# A helical minibinder on a bacterial carrier protein

Target, a bacterial carrier domain-containing protein: MEQPLILEIIQDTFDSLQRVGLLENRVITDDNTILLGAGSPLDSIGFVTFITELEDRVVSQGDAPDFALVLSEIHDFNADAKHLTTGTLAKYIGHATGKTETPE
Starting binder, a 79-residue minibinder: SPRAELLSIALYYLKKVENMTNKEKAENFEELLDVLLKKGLITKKQKKKLQKILAKMAKAGEPGWDTVFIMEVRDIARQ

Computed backbone of the complex, before any changes:
């Protein structure tokens, strides 16, 4: 999956959380938005919901029907990064969806 | 769905512990694992695995470890 589409899907997920009240203000996606911990616009519930909805949106694209966002796999892929950001998450999604899932 | 029910229960516990000490959070997350096992949402093997993770995270006490633990609970169903 190409990075511009991934960033669009991430932005759609932030907008969805705002509509349901998990974010007070619109969060604009850039590479440096912190997702977890100090500086994140997401609280604990918001983070878990964001990841889960993002997963569903990526699966709905149809390119990787077995795709899952597993936090340990994201961390392992981005082991050199100091923070989980929209940029490090987008890189993981591009990597994970660029490798077609194995057959059933 | 079992995944949706597991997540709903896990998020209830995450909200419940929001202002607790790390010791109190660990105690409540042990209760979470017992509830999930009794409901058939996790297996005995999965509970044992999550208990080891819980003990490690609660001892380390890194900021936000409660959120990370709930993500491990969510992710166990994807294995």
């Amino acid at each position: 999956m190409e990075q511009p589409l991934i960033l669009e899907i991430i932005q759609d997920t932030f907008d969805s959380l705002q509509r349901v009240g998990l974010l007070e203000n619109r969060v604009i996606t850039d590479d440096n938005t912190i997702l977890l911990g100090a500086g994140s616009p997401l609280d604990s519930i918001g983070f878990v919901t964001f990841i889960t909805e993002l997963e569903d949106r990526v699966v709905s694209q149809g390119d990787a029907p077995d795709f899952a966002l597993v936090l340990s796999e994201i961390h392992d892929f981005n082991a050199d990064a100091k923070h989980l950001t929209t940029g490090t998450l987008a890189k993981y999604i591009g990597h994970a969806t660029g490798k077609t899932e194995t057959p059933e | 769905s079992p995944r949706a029910e597991l997540l709903s229960i896990a998020l209830y516990y995450l909200k419940k512990v929001e202002n607790m000490t790390n010791k109190e959070k660990a105690e409540n997350f042990e209760e979470l694992l017992d509830v999930l096992l009794k409901k058939g949402l996790i297996t005995k093997k999965q509970k044992k695995k999550l208990q080891k993770i819980l003990a490690k995270m609660a001892k380390a006490g890194e900021p936000g470890w409660d959120t990370v633990f709930i993500m491990e609970v969510r992710d166990i169903a994807r294995q």

## The site and the starting contacts

Carrier proteins ferry intermediates between enzymes on a flexible arm attached to a conserved serine. The site used here combines target helix residues (Ser44 to Asp56, plus Leu71) with loop residues Leu36, Gly37 and Ala68 to Val70. It has a greasy part, including Ile45, Phe47, Val48, Ile51 and Leu71, and an acidic edge at Glu53, Glu55 and Asp56.

The starting binder meets it with two helices. On helix 1, Leu7 touches target Thr52, Leu11 lies against Ile45 and Val48, and Leu14 sits on Ser44 and Ile45. On helix 4, Thr67, Val68 and Met71 cover mostly hydrophobic target residues, while Arg74, Asp75 and Arg78 add polar contacts.

Structures and outcomes alike are computed: each effect comes from comparing predicted interfaces, and nothing here has been measured.

## The middle of helix 4, residue 7 and the loop

The first variant carries M71V and E72S. Binder Met71 spans target Phe47, Val48, Ile51 and Leu71, while neighbouring Glu72 only grazes Ser72. Here's what the pair does to this binder: it lowers predicted affinity by a large margin, so the starting design remains the best design so far. Val71 keeps Phe47 and Leu71 but no longer reaches Val48 or Ile51, and Ser72 has no lasting contact. The shorter valine probably leaves part of the greasy surface uncovered, though the pair does not separate the two changes.

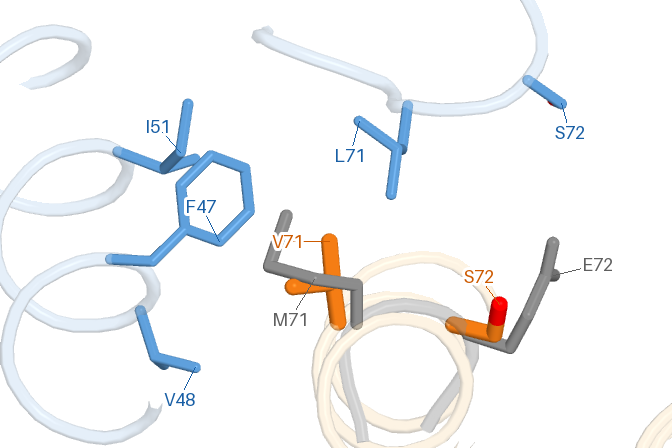
Close-up of M71V and E72S near target Phe47, Val48, Ile51, Leu71 and Ser72, with the old side chains gray, the new ones orange and the target's residues blue. These views use one predicted model apiece and draw its polar contacts as dashes; the description keeps to bonds found in a majority of the models.

The next variant combines L7R on helix 1 with G64V in the loop before helix 4. Leu7 rests on target Thr52; Gly64 has no steady contact. Summary for L7R with G64V: a predicted improvement, and both changes are carried forward. Arg7 still touches Thr52, and Val64 now meets Leu36, while Arg74 gives up its hydrogen bond to Thr52. A positive charge near the target's acidic edge may help, as may the added loop contact; the pair leaves their shares unknown.

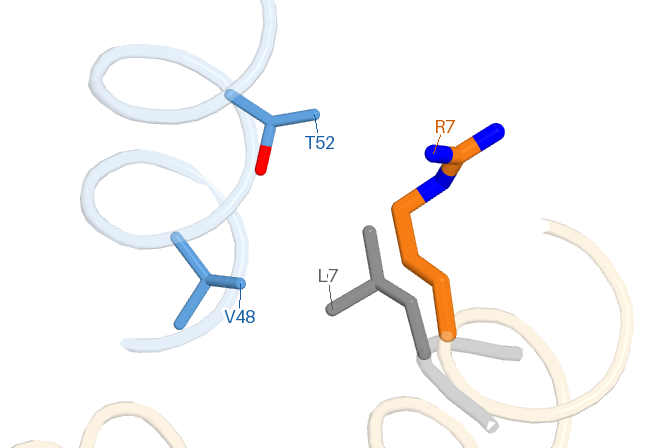
Close-up of L7R beside target Val48 and Thr52.

E72Y and D75E come next, both on helix 4. Glu72 still only brushes target Ser72, whereas Asp75 rests on Val70 and its side chain hydrogen-bonds to the backbone of Leu71. For this variant, binding to the target probably deteriorates, and the best design so far is kept. Tyr72 gains nothing beyond the same faint touch. Glu75 keeps the old contacts and adds Leu71's side chain, and binder Ile70 newly meets Val48. The contacts therefore do not explain the loss.

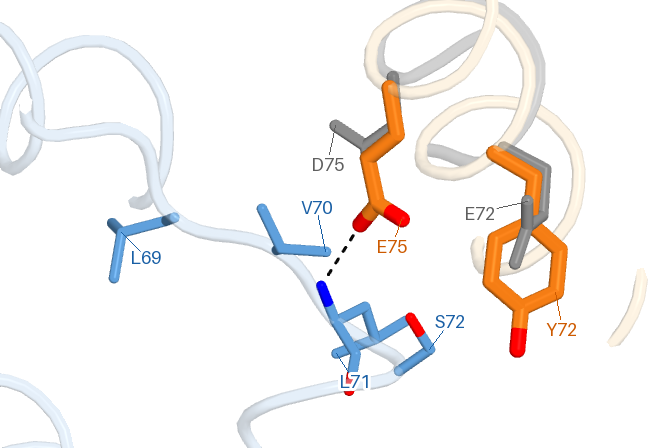
Close-up of E72Y and D75E near target Leu69, Val70, Leu71 and Ser72.

## Helix 1's leucines and residue 74

L14M and K15R alter adjacent helix 1 positions. Leu14 covers target Ser44 and Ile45; Lys15 makes only slight contact with Ile45. The binder bearing both changes is predicted to engage the target much less tightly than the running best does, so neither is kept. Yet Met14 touches Ser44, Ile45 and also Val48, Arg15 rests more fully on Ile45, and Thr67 gains a hydrogen bond to Ser44. More contacts accompany a worse prediction, and the contacts offer no reason.

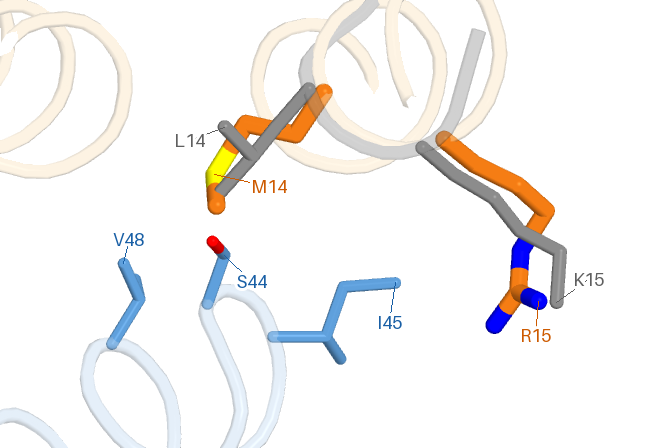
Close-up of L14M and K15R near target Ser44, Ile45 and Val48.

R74E and D75E put two glutamates side by side on helix 4. Arg74 forms a salt bridge with target Glu55 and a side-chain hydrogen bond to the backbone of Leu69; Asp75 holds Val70 and the backbone of Leu71. Provided R74E and D75E are present, the binder's hold on the target is expected to loosen greatly, and the best design so far is unchanged. Glu74 has only slight contact with Val48 and Thr52, and Glu75 retains Val70 alone. Placing an acid at 74, near the target's own Glu55, probably brings repulsion, although the paired change may contribute.

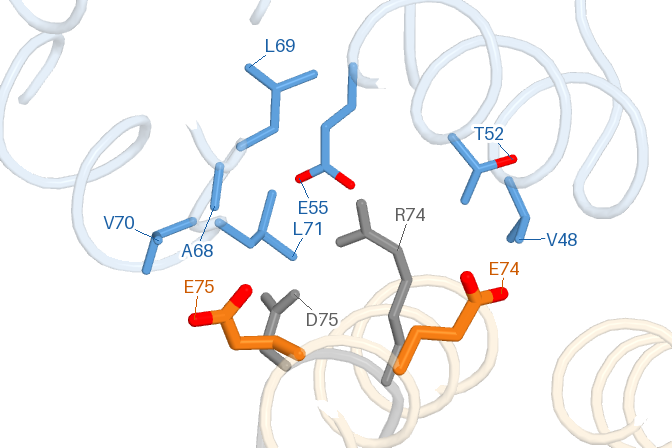
Close-up of R74E and D75E near target Val48, Thr52, Glu55, Ala68, Leu69, Val70 and Leu71.

L11F and R74Y touch both helices. Leu11 lies on target Ile45 and Val48, and Arg74 has the polar contacts just described. After L11F and R74Y, the binder is predicted to show a large loss in affinity relative to the best design so far, which stands. Phe11 meets the same two residues as leucine did, Tyr74 rests on Thr52, and Arg7 loses its own contact with Thr52. The larger ring at 11 may fit less well, but nothing here isolates it from the change at 74.

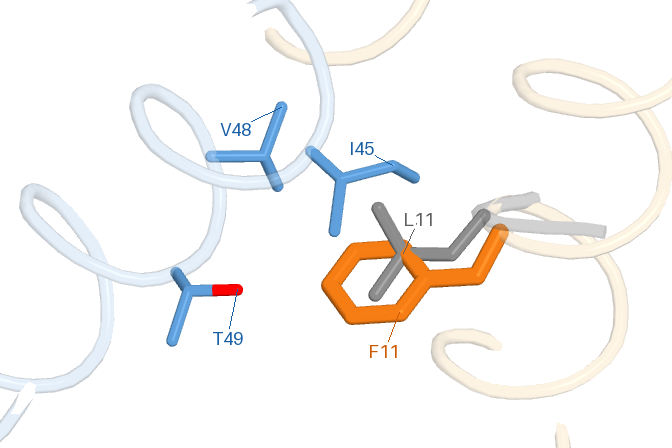
Close-up of L11F near target Ile45, Val48 and Thr49.

## Residue 10 and the faces of helix 4

A10L enlarges a helix 1 side chain that has no steady contact with the target. Here's what A10L does to this binder: it raises predicted affinity, and the change is carried forward. Leu10 does not touch the target either. Instead, Arg7 gains a salt bridge with target Glu53, and Lys15 settles on Ile45. The benefit thus seems indirect, and the contacts do not show how residue 10 brings it about.

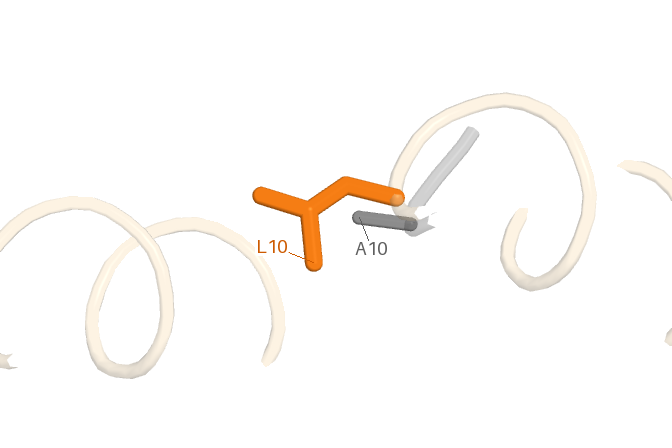
Close-up of A10L, with no target residue close enough to be drawn.

T67I and R74E return to helix 4. Thr67 sits against target Leu36, Ser44 and Phe47, and Arg74 pairs with Glu55 and the backbone of Leu69. Summary for T67I with R74E: a large predicted setback, with neither change retained. The model gives no dependable placement for the altered binder, so no new contacts can be read. An acid at 74 facing an acidic edge is again a plausible cost, but the part played by isoleucine at 67 remains open.

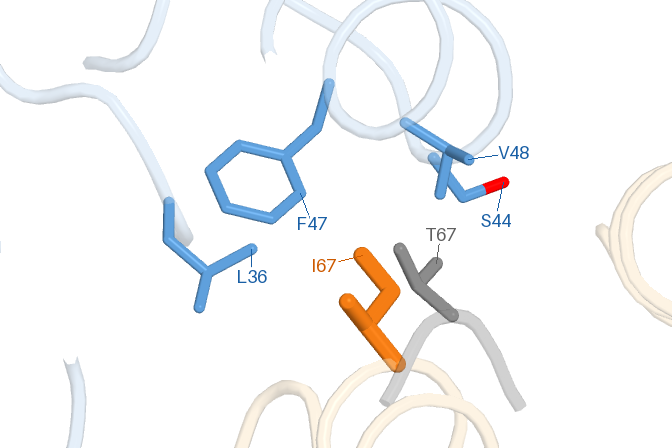
Close-up of T67I near target Leu36, Ser44, Phe47 and Val48.

E72F tests position 72 by itself. Glu72 has just a glancing contact with target Ser72. For the E72F variant, binding to the target probably deteriorates, and glutamate stays in the best design so far. Phe72 trades the faint touch on Ser72 for an equally faint one on Leu71. A large hydrophobic ring that finds so little greasy surface to cover may be a poor exchange for a charged side chain.

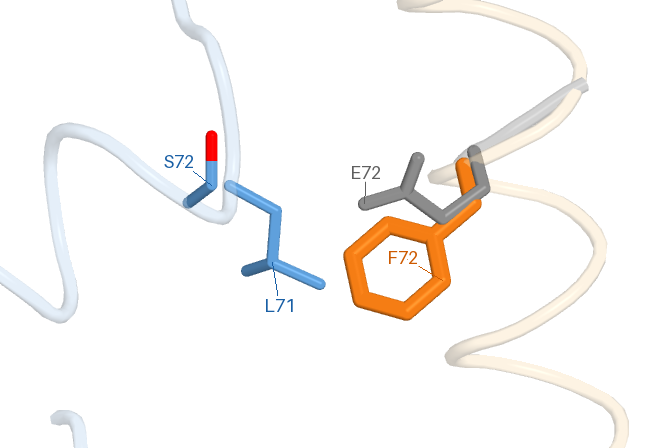
Close-up of E72F near target Leu71 and Ser72.

## The charged edge and its neighbours on helix 4

R3I and E72L change one residue on each helix. Near the start of helix 1, Arg3 forms a salt bridge with target Glu55; Glu72 retains its slight contact with Ser72. The binder bearing R3I and E72L is predicted to engage the target less tightly than the running best does, so both changes are dropped. Neither Ile3 nor Leu72 has a steady target contact, though Arg74 now touches Thr52. Isoleucine cannot replace arginine's charge pairing, a likely part of the loss, with leucine at 72 possibly adding to it.

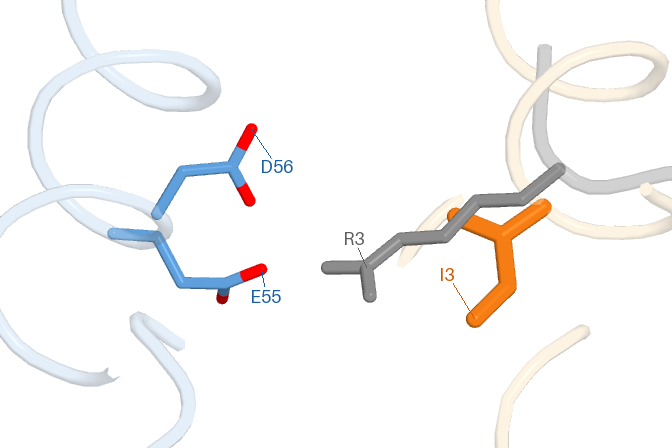
Close-up of R3I near target Glu55 and Asp56.

R74I and D75N remove two charges from helix 4. Arg74 pairs with target Glu55 and hydrogen-bonds to the backbone of Leu69, while Asp75 touches Val70 and bonds to the backbone of Leu71. Provided R74I and D75N are present, the binder's hold on the target is expected to tighten, and both changes are carried forward. Ile74 has only light contact with Val48 and Thr52, and Asn75 keeps Val70 without the hydrogen bond. Elsewhere, Arg7 gains a hydrogen bond to Thr52, Ile70 meets Val48 and Arg78 rests on Ala68, while Lys15 leaves Ile45. These gains may offset the lost polar contacts, but the pair does not show which change matters.

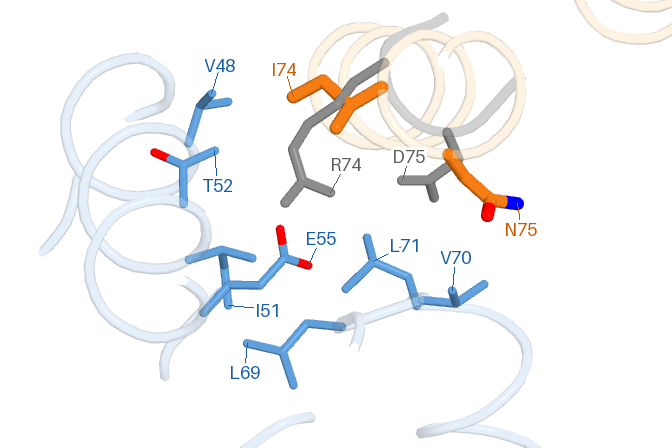
Close-up of R74I and D75N near target Val48, Ile51, Thr52, Glu55, Leu69, Val70 and Leu71.

V68Y replaces a compact helix 4 residue with an aromatic one. Val68 lies against target Leu71. After V68Y, the binder is predicted to show a large loss in affinity relative to the best design so far, so valine is kept. Tyr68 reaches both Leu36 and Leu71, and Thr67 gains a hydrogen bond to Ser44. Despite these additions, the much larger side chain probably fits badly where valine sits.

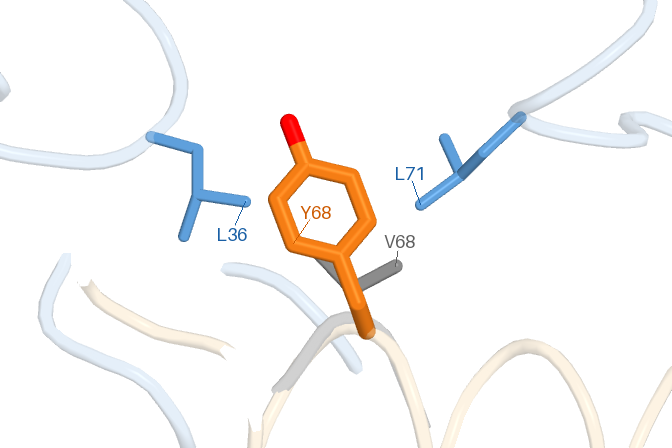
Close-up of V68Y near target Leu36 and Leu71.

R7L and I74R swap the kinds of side chain at two positions. Arg7 touches target Thr49 and Thr52, hydrogen-bonds to Thr52 and pairs with Glu53; Ile74 makes slight contact with Val48 and Thr52. Here's what the pair does to this binder: it keeps predicted affinity about unchanged, and the best design so far stays as it was. Leu7 only skims Val48 and Thr52, but Arg74 hydrogen-bonds to Thr52 and pairs with Glu55. Lys15 regains Ile45, while Val68, Ile70 and Arg78 lose some contacts. An arginine at 74 may compensate for the one missing at 7, since either can answer the target's acidic edge.

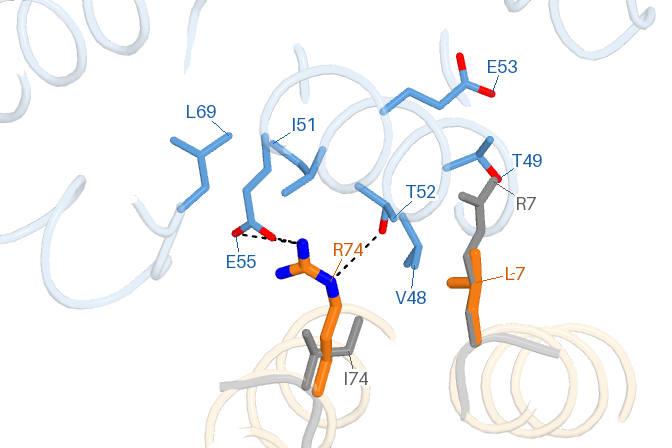
Close-up of R7L and I74R near target Val48, Thr49, Ile51, Thr52, Glu53, Glu55 and Leu69.

## Helix 1 over Ser44, Ile45 and Val48

L14F changes position 14 alone, where leucine covers target Ser44 and Ile45. Summary for L14F: a large predicted setback, and leucine remains. Phe14 keeps Ser44 and gains Val48 but gives up Ile45; Thr67 picks up a hydrogen bond to Ser44. The bulkier aromatic ring probably does not fit this spot as leucine does.

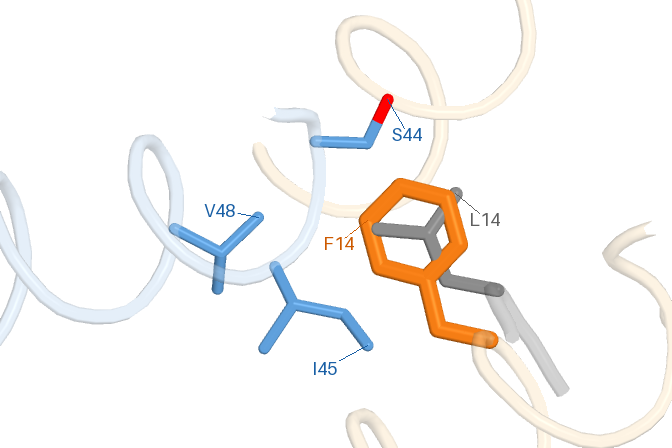
Close-up of L14F near target Ser44, Ile45 and Val48.

L14Y places a different aromatic residue there, again in place of the leucine on target Ser44 and Ile45. For the L14Y variant, binding to the target probably deteriorates sharply, and the best design so far is untouched. The predicted arrangement is too uncertain for Tyr14's contacts to be read. Tyrosine's size, together with its polar hydroxyl, is a plausible problem.

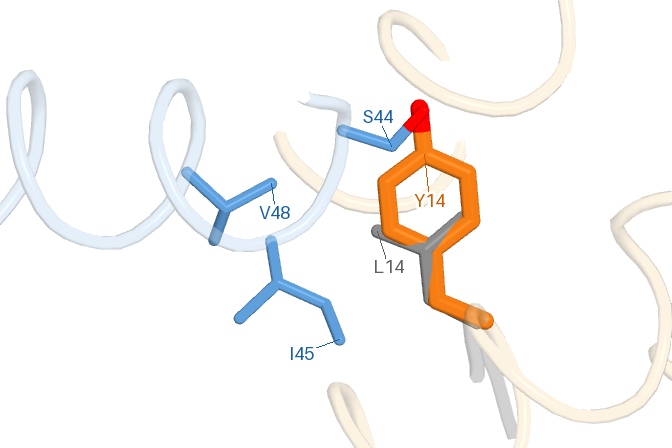
Close-up of L14Y near target Ser44, Ile45 and Val48.

L11E joins L14Y in the next variant. Leu11 lies on target Ile45 and Val48, one turn of helix from Leu14 on Ser44 and Ile45. The binder bearing L11E and L14Y is predicted to engage the target far less tightly than the running best does, so neither change is adopted. Once more, no trustworthy placement emerges. A charged glutamate is poorly matched to Ile45 and Val48, but L14Y is costly by itself, so the share due to residue 11 is unknown.

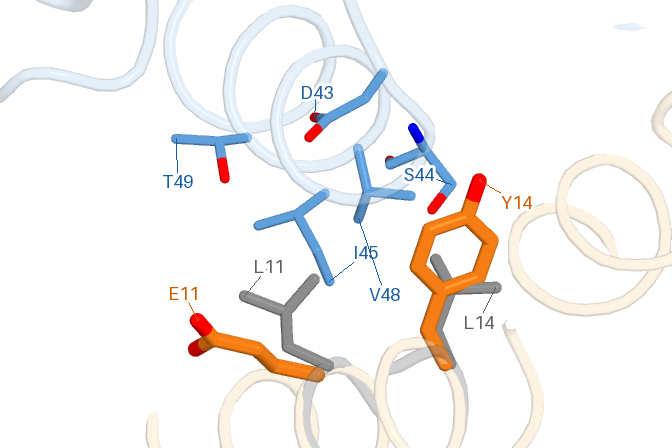
Close-up of L11E and L14Y, laid onto the earlier design's pose, near target Asp43, Ser44, Ile45, Val48 and Thr49.

## The loop, residue 67 and both ends of the contact

V64D changes the loop residue that meets target Leu36. Provided V64D is present, the binder's hold on the target is expected to stay about the same, and valine is retained. Asp64 still touches Leu36, and Lys15 gains contact with Ile45. The preserved loop contact fits the neutral prediction, suggesting that this spot does not demand a hydrophobic side chain.

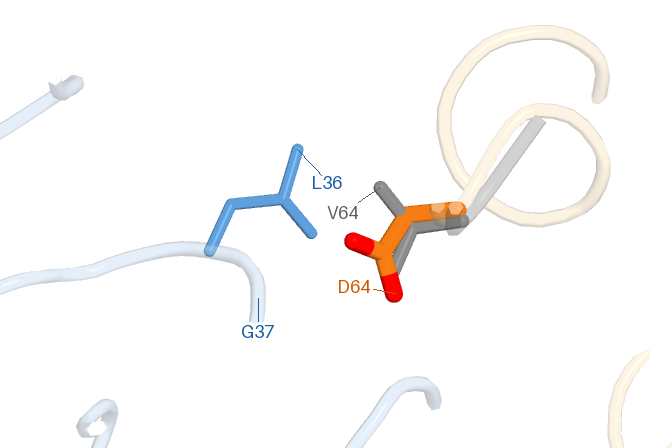
Close-up of V64D near target Leu36 and Gly37.

R3N and T67F alter opposite sides of the interface. Arg3 now pairs with both target Glu55 and Asp56, while Thr67 sits against Leu36, Ser44 and Phe47. After R3N and T67F, the binder is predicted to show a large loss in affinity relative to the best design so far, which is kept. The modelled placement is unreliable, so new contacts cannot be assigned. Neutral asparagine cannot form arginine's salt bridges, and phenylalanine is much larger than threonine; either could contribute.

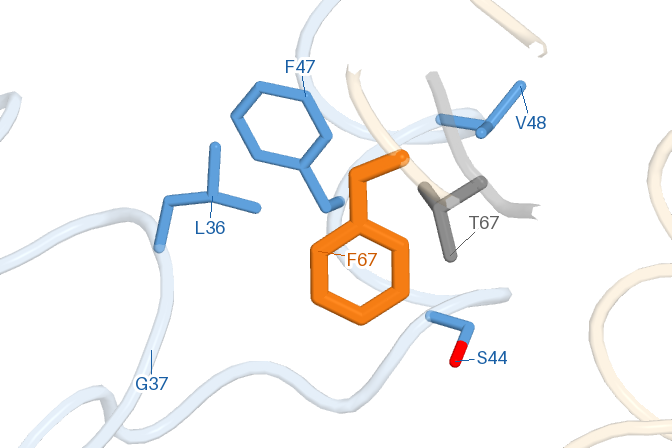
Close-up of T67F near target Leu36, Gly37, Ser44, Phe47 and Val48.

L14F and N75D appear together next. Leu14 holds target Ser44 and Ile45, and Asn75 touches Val70. Here's what the pair does to this binder: it lowers predicted affinity by a large margin, and neither change is carried forward. No dependable contacts can be read for Phe14 or Asp75. L14F is damaging when tried alone, probably through its bulk, so this result says little about aspartate at 75.

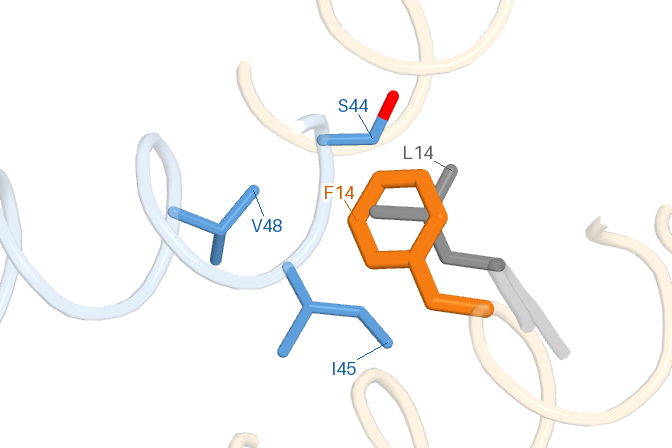
Close-up of L14F near target Ser44, Ile45 and Val48.

The overall best design therefore carries L7R, A10L, G64V, R74I and D75N, and is predicted to bind much more strongly than the starting binder.

Best design: SPRAELRSILLYYLKKVENMTNKEKAENFEELLDVLLKKGLITKKQKKKLQKILAKMAKAGEPVWDTVFIMEVINIARQ

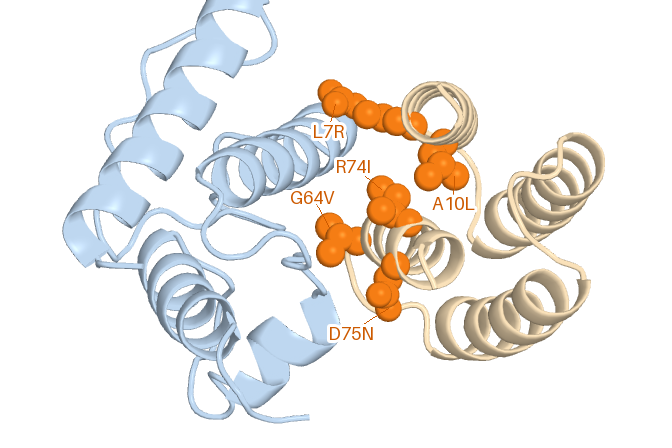
The whole final complex, with the target in pale blue, the binder in pale orange and the side chains that differ from the start as orange spheres.

## What this target wants from a binder

The predictions favor a hydrophobic core flanked by positive charge. On helix 1, Leu14 is the clearest requirement: phenylalanine and tyrosine each fail alone in the predictions, and methionine fails alongside K15R. Leu11 also covers Ile45 and Val48, but its replacements were tried only in pairs. On helix 4, compact Val68 is favored over tyrosine. Met71 spans the greasy patch, and shortening it looks unwise, though that evidence is shared with E72S. Thr67 is best left alone for now, since both larger replacements came with other changes.

Near Glu53, Glu55 and Asp56, arginine is the natural partner. Arg3 and Arg7 supply it in the best design, with Arg78 also pairing with Glu55. Position 74 accepts isoleucine or arginine in suitable company, while glutamate there accompanies large predicted losses. Asn75 belongs to a favorable pair, but its own effect is unresolved. Glu72 is worth keeping: phenylalanine is worse alone, and every other replacement sits in a worse pair, even though the contacts do not say why.

Loop position 64 tolerates valine or aspartate, and Leu10 appears to help without touching the target. What to avoid is bulk at 14 and 68, and acid at 74. Counting contacts is also a poor guide: a new hydrogen bond from Thr67 to Ser44 appears in three variants with large predicted losses.